The target was Small archaeal modifier protein 2 from unclassified Methanothrix, and the binder was an antibody Fv numbered sequentially along each chain.

Target sequence: MAVVEATLVKGKEETRKSVCLPDGATYYDLLDALQVNSETVMVLRDGQPVPEDDRIGPGSIRILQVVSSG

Starting design, VH and VL: VH: EVQLVESGGGLVKPGGSLKLSCAASGFTFSDYWMSWVRQTPEKRLEWVAMIYGERDEKYYPDSVKGRFTISRDNAKNTLYLQMSSLRSEDTAMYYCARSGGDTPLGYWGQGTLVTVSS VL: DIQMTQSPASQSASLGESVTITCLASQTVLYMLAWYQQKPGKSPQLLIYAANRLADGVPSRFSGSGSGTKFSFKISSLQAEDFVSYYCQQLLIIPFTFGGGTKLEIK

Predicted structure:
């Protein structure tokens, strides 16, 4: 078990979430737990885009909404 | 064989402070996540803090964040909850609980009562 | 925060009957749900974890099911010691919120 902290960024709003995931979880698993559509976001680790199928590594996680609704 | 024994509860006035202790035995204390959970007079359960043994990672709900601090002393096999700026809604039975693997609250102590009243 | 709506708040039943308790989550918690039993004057005890896994030493008359947002807890063939309180808890998103509880009373 590991606690993964992530910041959901939607426009100017930031929401911090702490998610309890199994060891070896991927960024897809994190997005699934947060009910975030992976096609609508970019996942950043310490400010750098990461492949969503990578195992979650150390560093700060920001999930940026990159598709705006009209 | 796992035993958790809370102490330090009592009567305190609003705005006051209190430090709870939980003595742990029967397991390797430093290997486990530890939590504090409280039960109100209305019998509602609320998770109020969690800490990881070796890494000092601490987590709280917004209702206590900034007022409560969870800590541990692995040499003494003791978990602590420092409570400050206490309010009447903090009145509850406080339990410590051991988390581990996929069973985060598998073992509980018997609780210590905190009453916040004028 | 994830709200856990547990129902019913109280339930009457007779020895040997079966009962089902439900918890609804305000958003998915995947399978990360636990059920606890609490006897009067005692701390809660874990019965079910990961939605459907029995904790060690728990009788097989207890069972859990569900995933996502809707979860059920069932007691088959009620024994006298089962007429106590039960709580669910989600364990996916911090803070780890509990349902409001169900008190099971003997008719």
């Amino acid at each position: 078990m590991a606690v993964v902290e992530a910041t959901l960024v939607k426009g100017k709003e930031e929401t911090r979430k702490s998610v309890c995931l199994p060891d070896g979880a991927t960024y897809y698993d994190l997005l699934d737990a947060l009910q975030v559509n992976s096609e609508t976001v970019m996942v950043l680790r310490d400010g750098q885009p990461v492949p969503e199928d990578d195992r979650i590594g150390p560093g700060s996680i920001r999930i940026l909404q990159v598709v705006s609704s009209g | 064989e796992v035993q958790l024994v809370e102490s330090g509860g009592g009567l305190v006035k609003p705005g006051g402070s209190l430090k709870l202790s939980c003595a742990a035995s029967g397991f390797t204390f430093s290997d486990y996540w530890m939590s504090w959970v409280r039960q109100t007079p209305e019998k509602r359960l609320e998770w109020v803090a969690m800490i990881y043994g070796e890494r000092d990672e601490k987590y709280y709900p917004d209702s206590v964040k900034g007022r409560f601090t969870i800590s541990r002393d692995n040499a003494k096999n003791t978990l602590y909850l420092q409570m400050s700026s206490l309010r009447s809604e903090d009145t509850a039975m406080y339990y410590c609980a051991r988390s581990g693997g996929d069973t985060p609250l598998g073992y509980w102590g018997q609780g210590t009562l905190v009453t916040v009243s004028s | 925060d994830i709200q856990m709506t547990q129902s019913p708040a109280s339930q009457s039943a007779s020895l040997g009957e079966s009962v089902t308790i439900t918890c609804l989550a305000s958003q998915t918690v995947l399978y990360m749900l636990a059920w606890y039993q609490q006897k009067p004057g005692k701390s809660p005890q874990l019965l079910i974890y990961a939605a459907n896994r029995l904790a060690d030493g728990v009788p097989s008359r207890f069972s859990g099911s569900g995933s996502g947002t809707k979860f059920s807890f069932k007691i088959s063939s009620l024994q006298a010691e089962d007429f106590v309180s039960y709580y669910c808890q989600q364990l996916l998103i911090i803070p780890f919120t509990f349902g409001g509880g169900t008190k099971l009373e003997i008719k």

All structures and all binding outcomes described here were computed by a model; none was measured.

The first variant joined three VL substitutions, L30R in CDR-L1 with L92R and I93L in CDR-L3. It was inferior to the starting design by the score, so the starting design remained the incumbent. There, L30 had packed against target A33, L92 against target V19 and A33, and I93 against V19; the backbone of L92 also hydrogen-bonded with that of C20. The model gave no reliable placement for the new side chains. A plausible reason for the loss is that two arginines brought charge to a largely nonpolar patch, although the three substitutions were not separated.

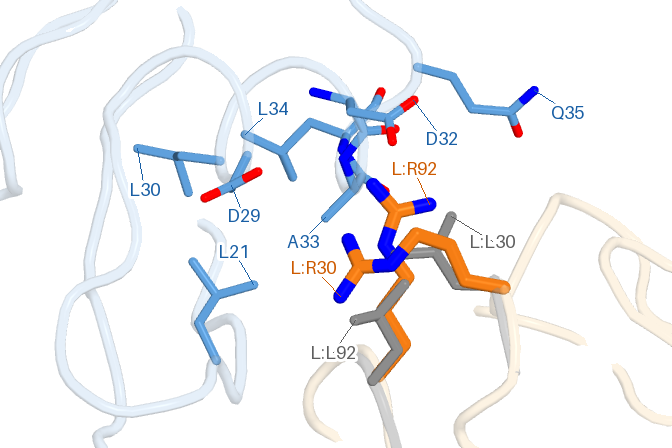
VL L30R and L92R, laid onto the earlier design's pose, with the old side chains in gray, the new ones in orange and target residues L21, D29, L30, D32, A33, L34 and Q35 in blue. Throughout, dashed lines are the polar contacts of just the one model drawn; the text follows the consensus of the predictions, so the two can differ.

The next variant carried a single substitution in CDR-H2, VH Y59T. It was predicted to be beneficial and became the incumbent. Y59 had packed on target V3 and E5, whereas T59 made no steady contact of its own. New contacts appeared around it: VH W33 reached target A2, VH Y52 reached V3, and VL M32 reached M1. The smaller threonine may have left room for these neighbors to settle differently, which would explain how a design could lose a contact and still show a predicted gain.

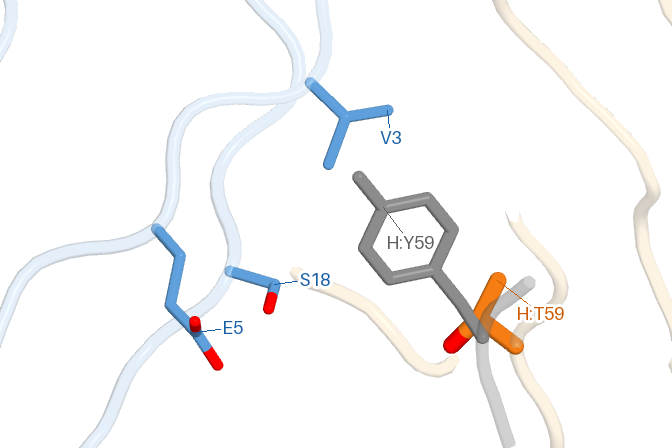
VH Y59T, with target residues V3, E5 and S18.

Two substitutions were then combined on that incumbent: VH T103V in CDR-H3 and VL I94L in CDR-L3. The calculation neither favored nor disfavored the pair, and the incumbent stayed. Neither T103 nor V103 touched the target steadily. At VL 94, leucine kept everything isoleucine had done, packing on target V3 and S18 and sharing a backbone-to-backbone hydrogen bond with S18. The neighboring I93 lost its contact with V19. Isoleucine and leucine are similar in size and equally nonpolar, which probably accounts for the preserved contacts at position 94.

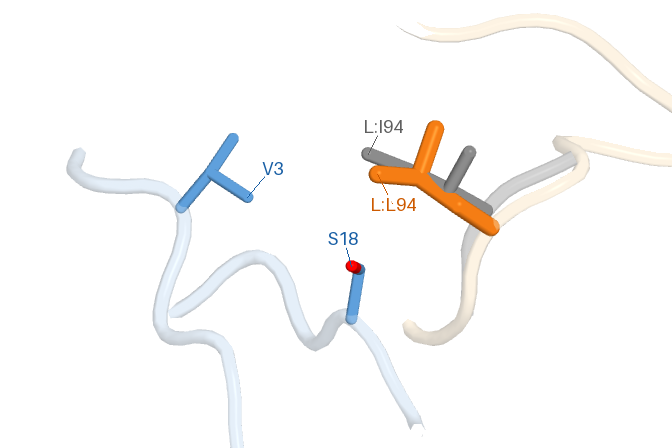
VL I94L, modeled together with VH T103V, with target residues V3 and S18.

VL I94L was next tested alone. It was predicted to be neutral, and the incumbent was again retained. The contacts matched those of the pair: L94 held V3 and S18 and kept the backbone hydrogen bond with S18, while I93 again let go of V19. The loss of that one contact therefore carried no visible cost in the prediction. On this background, the exchange of one branched aliphatic side chain for another appeared to be tolerated rather than useful.

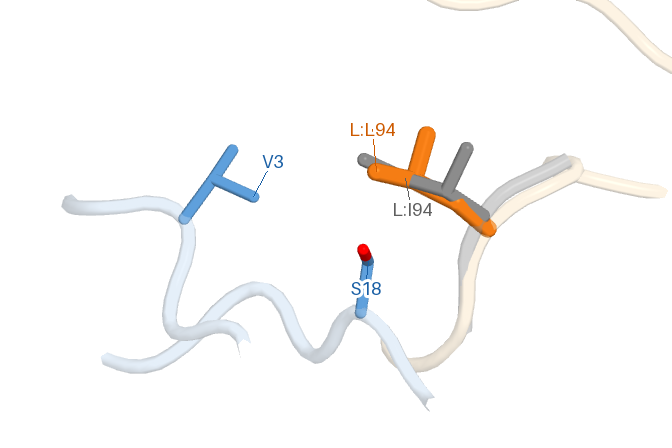
VL I94L as a single substitution, with target residues V3 and S18.

A triple variant followed, with VH S99P and T103I in CDR-H3 and VL I94L in CDR-L3. It was computed to be unfavorable, and the incumbent stood. Neither VH residue had been in steady contact with the target, and the model could not place the substituted side chains dependably. Since I94L alone had been neutral, suspicion falls on the CDR-H3 changes. Proline restricts the backbone and could have disturbed the loop, but T103I was present too, and the two were never tested apart.

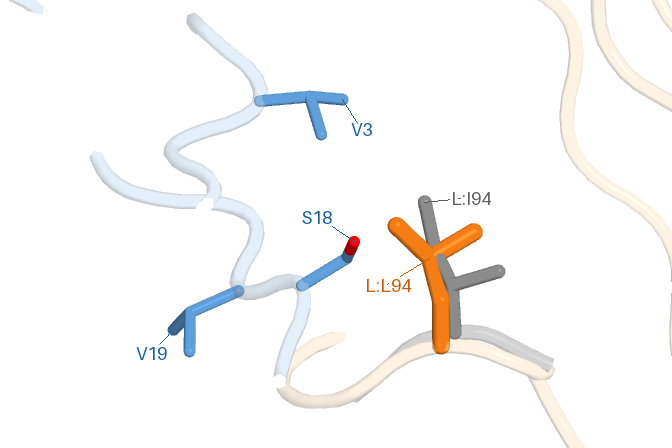
VL I94L, modeled together with VH S99P and T103I, with target residues V3, S18 and V19.

The following variant had one substitution in CDR-H2, VH G53D. The result was a large predicted loss, and the incumbent was kept. G53 had made no steady contact with the target, so no lost interaction explains the size of the effect, and D53 had no trustworthy placement. Glycine has no side chain and allows backbone shapes that other residues disfavor; aspartate adds both bulk and negative charge. Either property might have upset the loop, but the contacts do not distinguish between them.

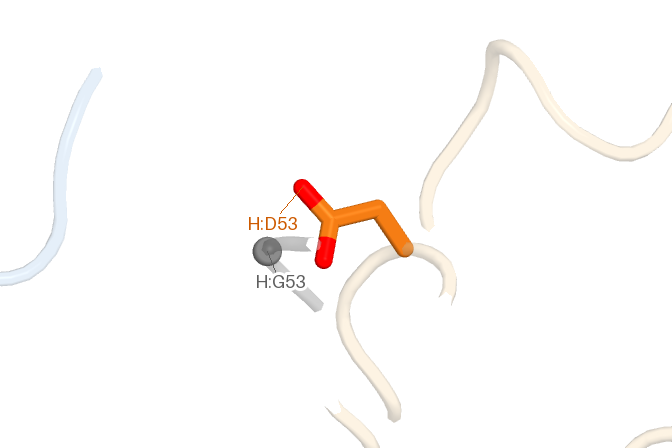
VH G53D, laid onto the earlier design's pose, with no target residue close enough to be drawn.

VH T103V was then examined by itself. It was superior to the incumbent by the score and replaced it. Position 103 lies in CDR-H3 and lacked a steady target contact both before and after, so the contacts do not account for the predicted gain. Valine is close to threonine in size but has no hydroxyl group, and the benefit may come from within the binder. The same substitution had shown no advantage when paired with I94L, so its effect seemed to depend on its surroundings.

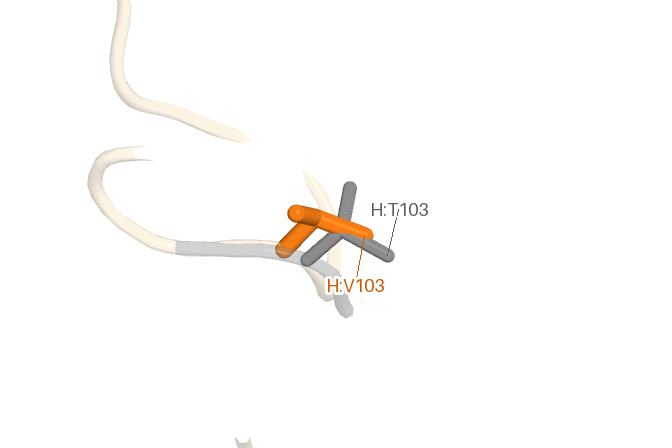
VH T103V, with no target residue close enough to be drawn.

Another single substitution, VL L91G in CDR-L3, was tested on the new incumbent. It was predicted to be neutral and was not carried forward. L91 had only grazed target C20, and G91 did the same. With so little contact at stake, removing the whole side chain would be expected to cost little at the interface, and the prediction agreed. Position 91 thus differed from its neighbor L92, which packed firmly on the target.

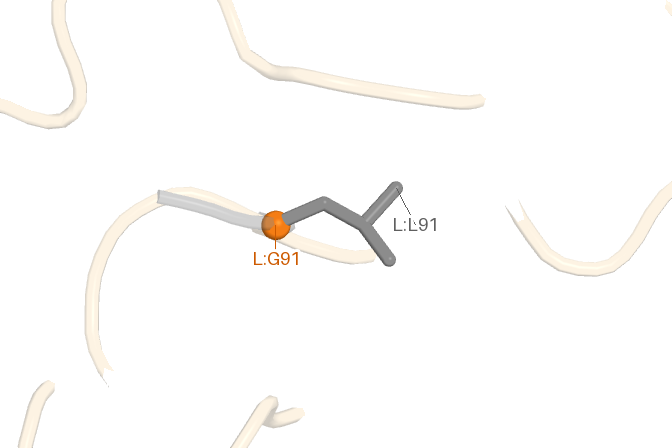
VL L91G, with no target residue close enough to be drawn.

The next variant combined VH T59Y, which restored the original tyrosine, with VL L91G and I94L. The calculation favored it, and all three substitutions entered the incumbent. Y59 packed on target V3 again, L94 held V3 and S18 and added C20, and the side chain of VH W33 formed a hydrogen bond to the backbone of M1. In exchange, W33 lost A2, VH Y52 lost V3, and VL I93 lost V19. L91G had been neutral on this same background, and I94L neutral on an earlier one, but T59Y was not isolated. The gain may therefore belong to the combination, with the broad aromatic ring of Y59 once more covering V3.

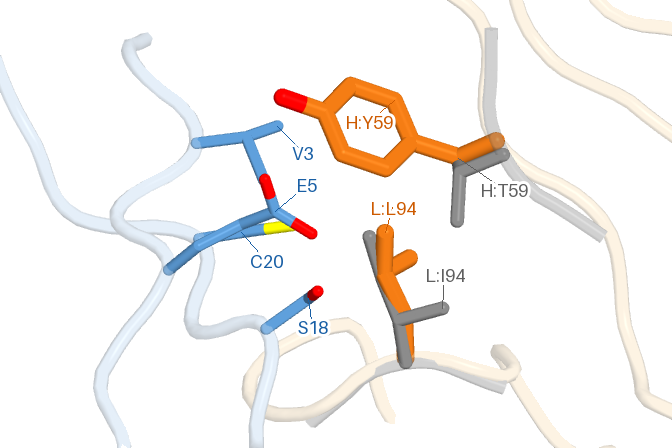
VL I94L and VH T59Y, modeled together with VL L91G, with target residues V3, E5, S18 and C20.

Two VH substitutions came next, R55E in CDR-H2 and G106A in CDR-H3. Together they were computed to be favorable, and both were carried forward. None of the residues involved, old or new, touched the target steadily, so the contacts offer no explanation. R55E reverses a charge and G106A adds a single methyl group; either could have acted through the binder's own loops or through longer-range electrostatics. Because they were tested only as a pair, the credit cannot be divided.

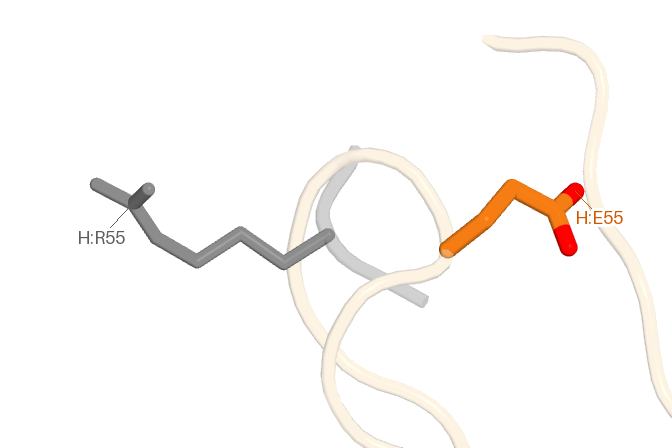
VH R55E, modeled together with VH G106A, with no target residue close enough to be drawn.

Three VL positions were then changed at once: Y31S in CDR-L1, with L92F and F96Y in CDR-L3. The variant was strongly disfavored by the calculation, and the incumbent remained. Y31 had made only slight contact with target P22, but L92 packed on V19 and A33 and shared a backbone hydrogen bond with C20, while F96 packed on C20. The new side chains could not be placed with confidence. Phenylalanine is nonpolar like leucine but bulkier, so a poorer fit at position 92 is one possibility; the other two changes may have contributed.

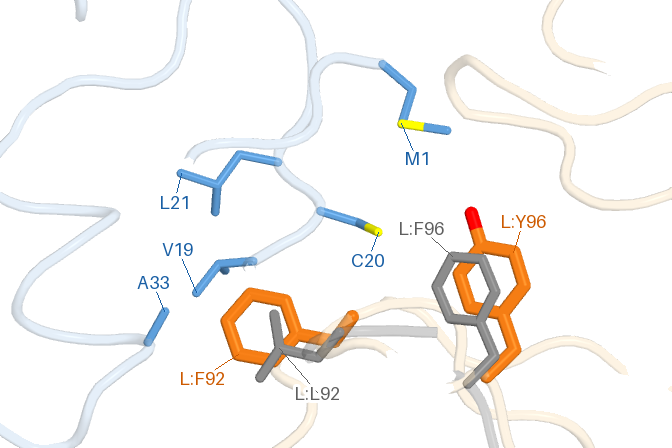
VL L92F and F96Y, modeled together with VL Y31S, with target residues M1, V19, C20, L21 and A33.

VL L94H returned to position 94 as a single substitution. It was predicted to be strongly deleterious, and the incumbent was unchanged. L94 had packed on target S18 and C20 and formed a backbone-to-backbone hydrogen bond with S18; no dependable pose was obtained for H94. Isoleucine and leucine had both served here, so the likely difficulty is histidine's polar ring in a place that had held aliphatic side chains.

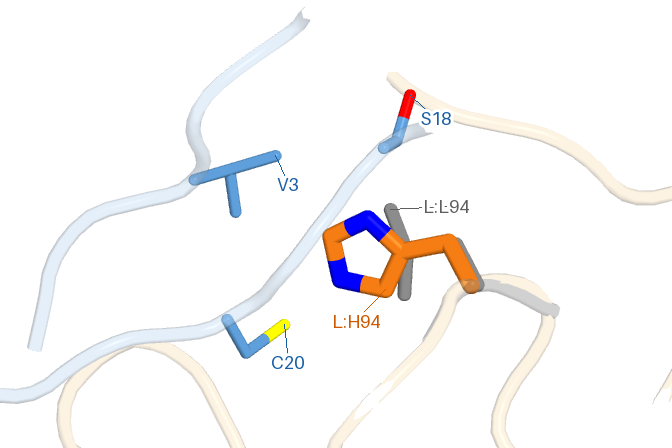
VL L94H, laid onto the earlier design's pose, with target residues V3, S18 and C20.

VH Y59N in CDR-H2 was next joined to VH P104R in CDR-H3. The pair gave a large predicted loss, and the incumbent held. Y59 had packed on target V3 and E5, and P104 on M1; neither replacement was placed reliably. Both substitutions exchanged a side chain in contact with the target for a more polar one, which may have weakened packing around V3 and M1. How much each contributed is unknown.

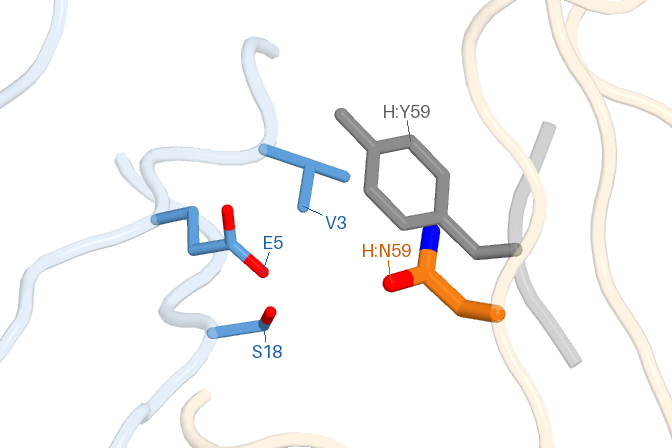
VH Y59N, modeled together with VH P104R, with target residues V3, E5 and S18.

VH Y59R and VL L94D were then introduced together. This variant was far inferior by the score, leaving the incumbent in place. The first removed the tyrosine that packed on V3 and E5, and the second the leucine that packed on S18 and C20, with no confident placement for either successor. A charged residue replaced a contacting side chain at both sites, a probable cause of the loss. The result at position 94 is in line with that of L94H, but the share due to Y59R cannot be separated.

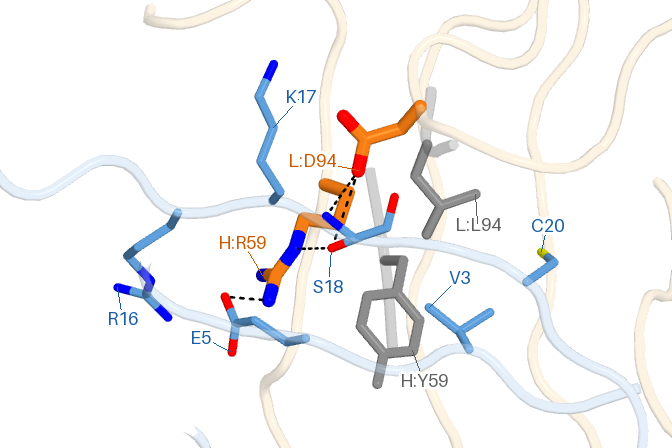
VL L94D and VH Y59R, with target residues V3, E5, R16, K17, S18 and C20.

Three VH substitutions were combined in another variant: W33R in CDR-H1, with S99G and D102S in CDR-H3. It was computed to be highly unfavorable and did not displace the incumbent. W33 had packed on target M1 and V3 while its side chain hydrogen-bonded to the backbone of M1, and D102 had packed on P22; S99 had no steady contact. None of the new residues was modeled with confidence. The loss of the large aromatic surface at position 33 is a reasonable suspect, though the combination does not prove it.

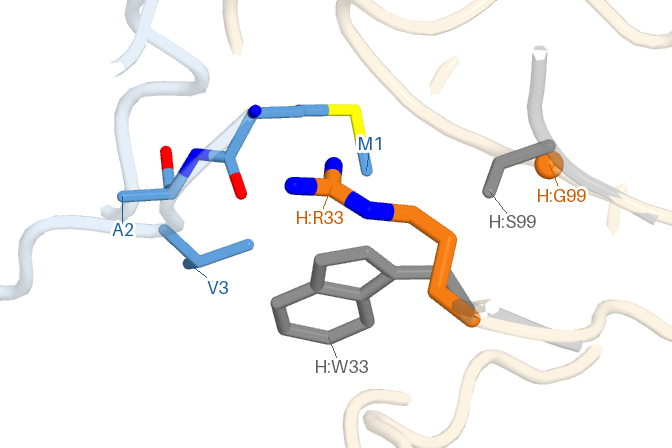
VH W33R and S99G, laid onto the earlier design's pose and modeled together with VH D102S, with target residues M1, A2 and V3.

The overall best was therefore the incumbent that included R55E and G106A. It differed from the starting design by VH R55E, T103V and G106A and VL L91G and I94L, with Y59 back in its original form. It was predicted to be far superior to the start, and its interface was modeled with moderate confidence.

Final design, VH and VL: VH: EVQLVESGGGLVKPGGSLKLSCAASGFTFSDYWMSWVRQTPEKRLEWVAMIYGEEDEKYYPDSVKGRFTISRDNAKNTLYLQMSSLRSEDTAMYYCARSGGDVPLAYWGQGTLVTVSS VL: DIQMTQSPASQSASLGESVTITCLASQTVLYMLAWYQQKPGKSPQLLIYAANRLADGVPSRFSGSGSGTKFSFKISSLQAEDFVSYYCQQGLILPFTFGGGTKLEIK

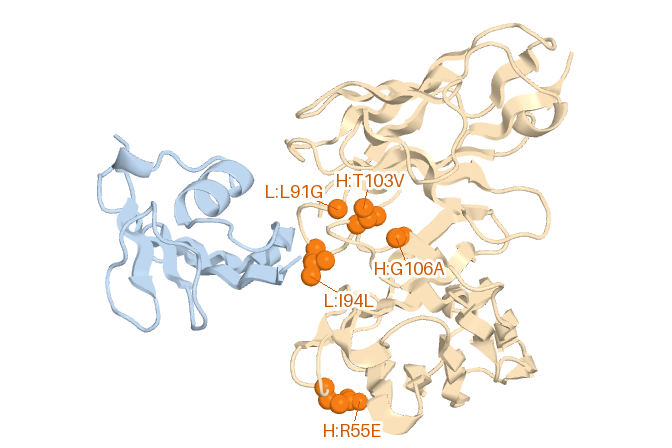
The whole final complex, with the target in pale blue, the binder in pale orange and the side chains that differ from the start as orange spheres.

The predictions favor a binder that covers this target's exposed strand residues and the neighboring A33 with mostly nonpolar side chains. In VH, W33 and Y59 supply aromatic surface over M1 and V3, with P104 and D102 adding contacts at M1 and P22. Tyrosine at 59 is not indispensable, since threonine was preferred on the starting background, but asparagine and arginine appeared only in variants with large predicted losses. In VL, L30, L92 and F96 pack around A33, V19 and C20, and position 94 calls for an aliphatic residue: isoleucine and leucine were both accepted, whereas histidine alone was strongly disfavored. Arginine at 30 and 92 is best avoided, with the caution that the two were tested together. Position 91 needs no large side chain. Away from the contacts, G53 should not become aspartate, valine suits position 103, and R55E with G106A is worth keeping as a pair. These last effects are a reminder that residues that never touch the target can still shift the predicted outcome, for reasons the contacts do not show.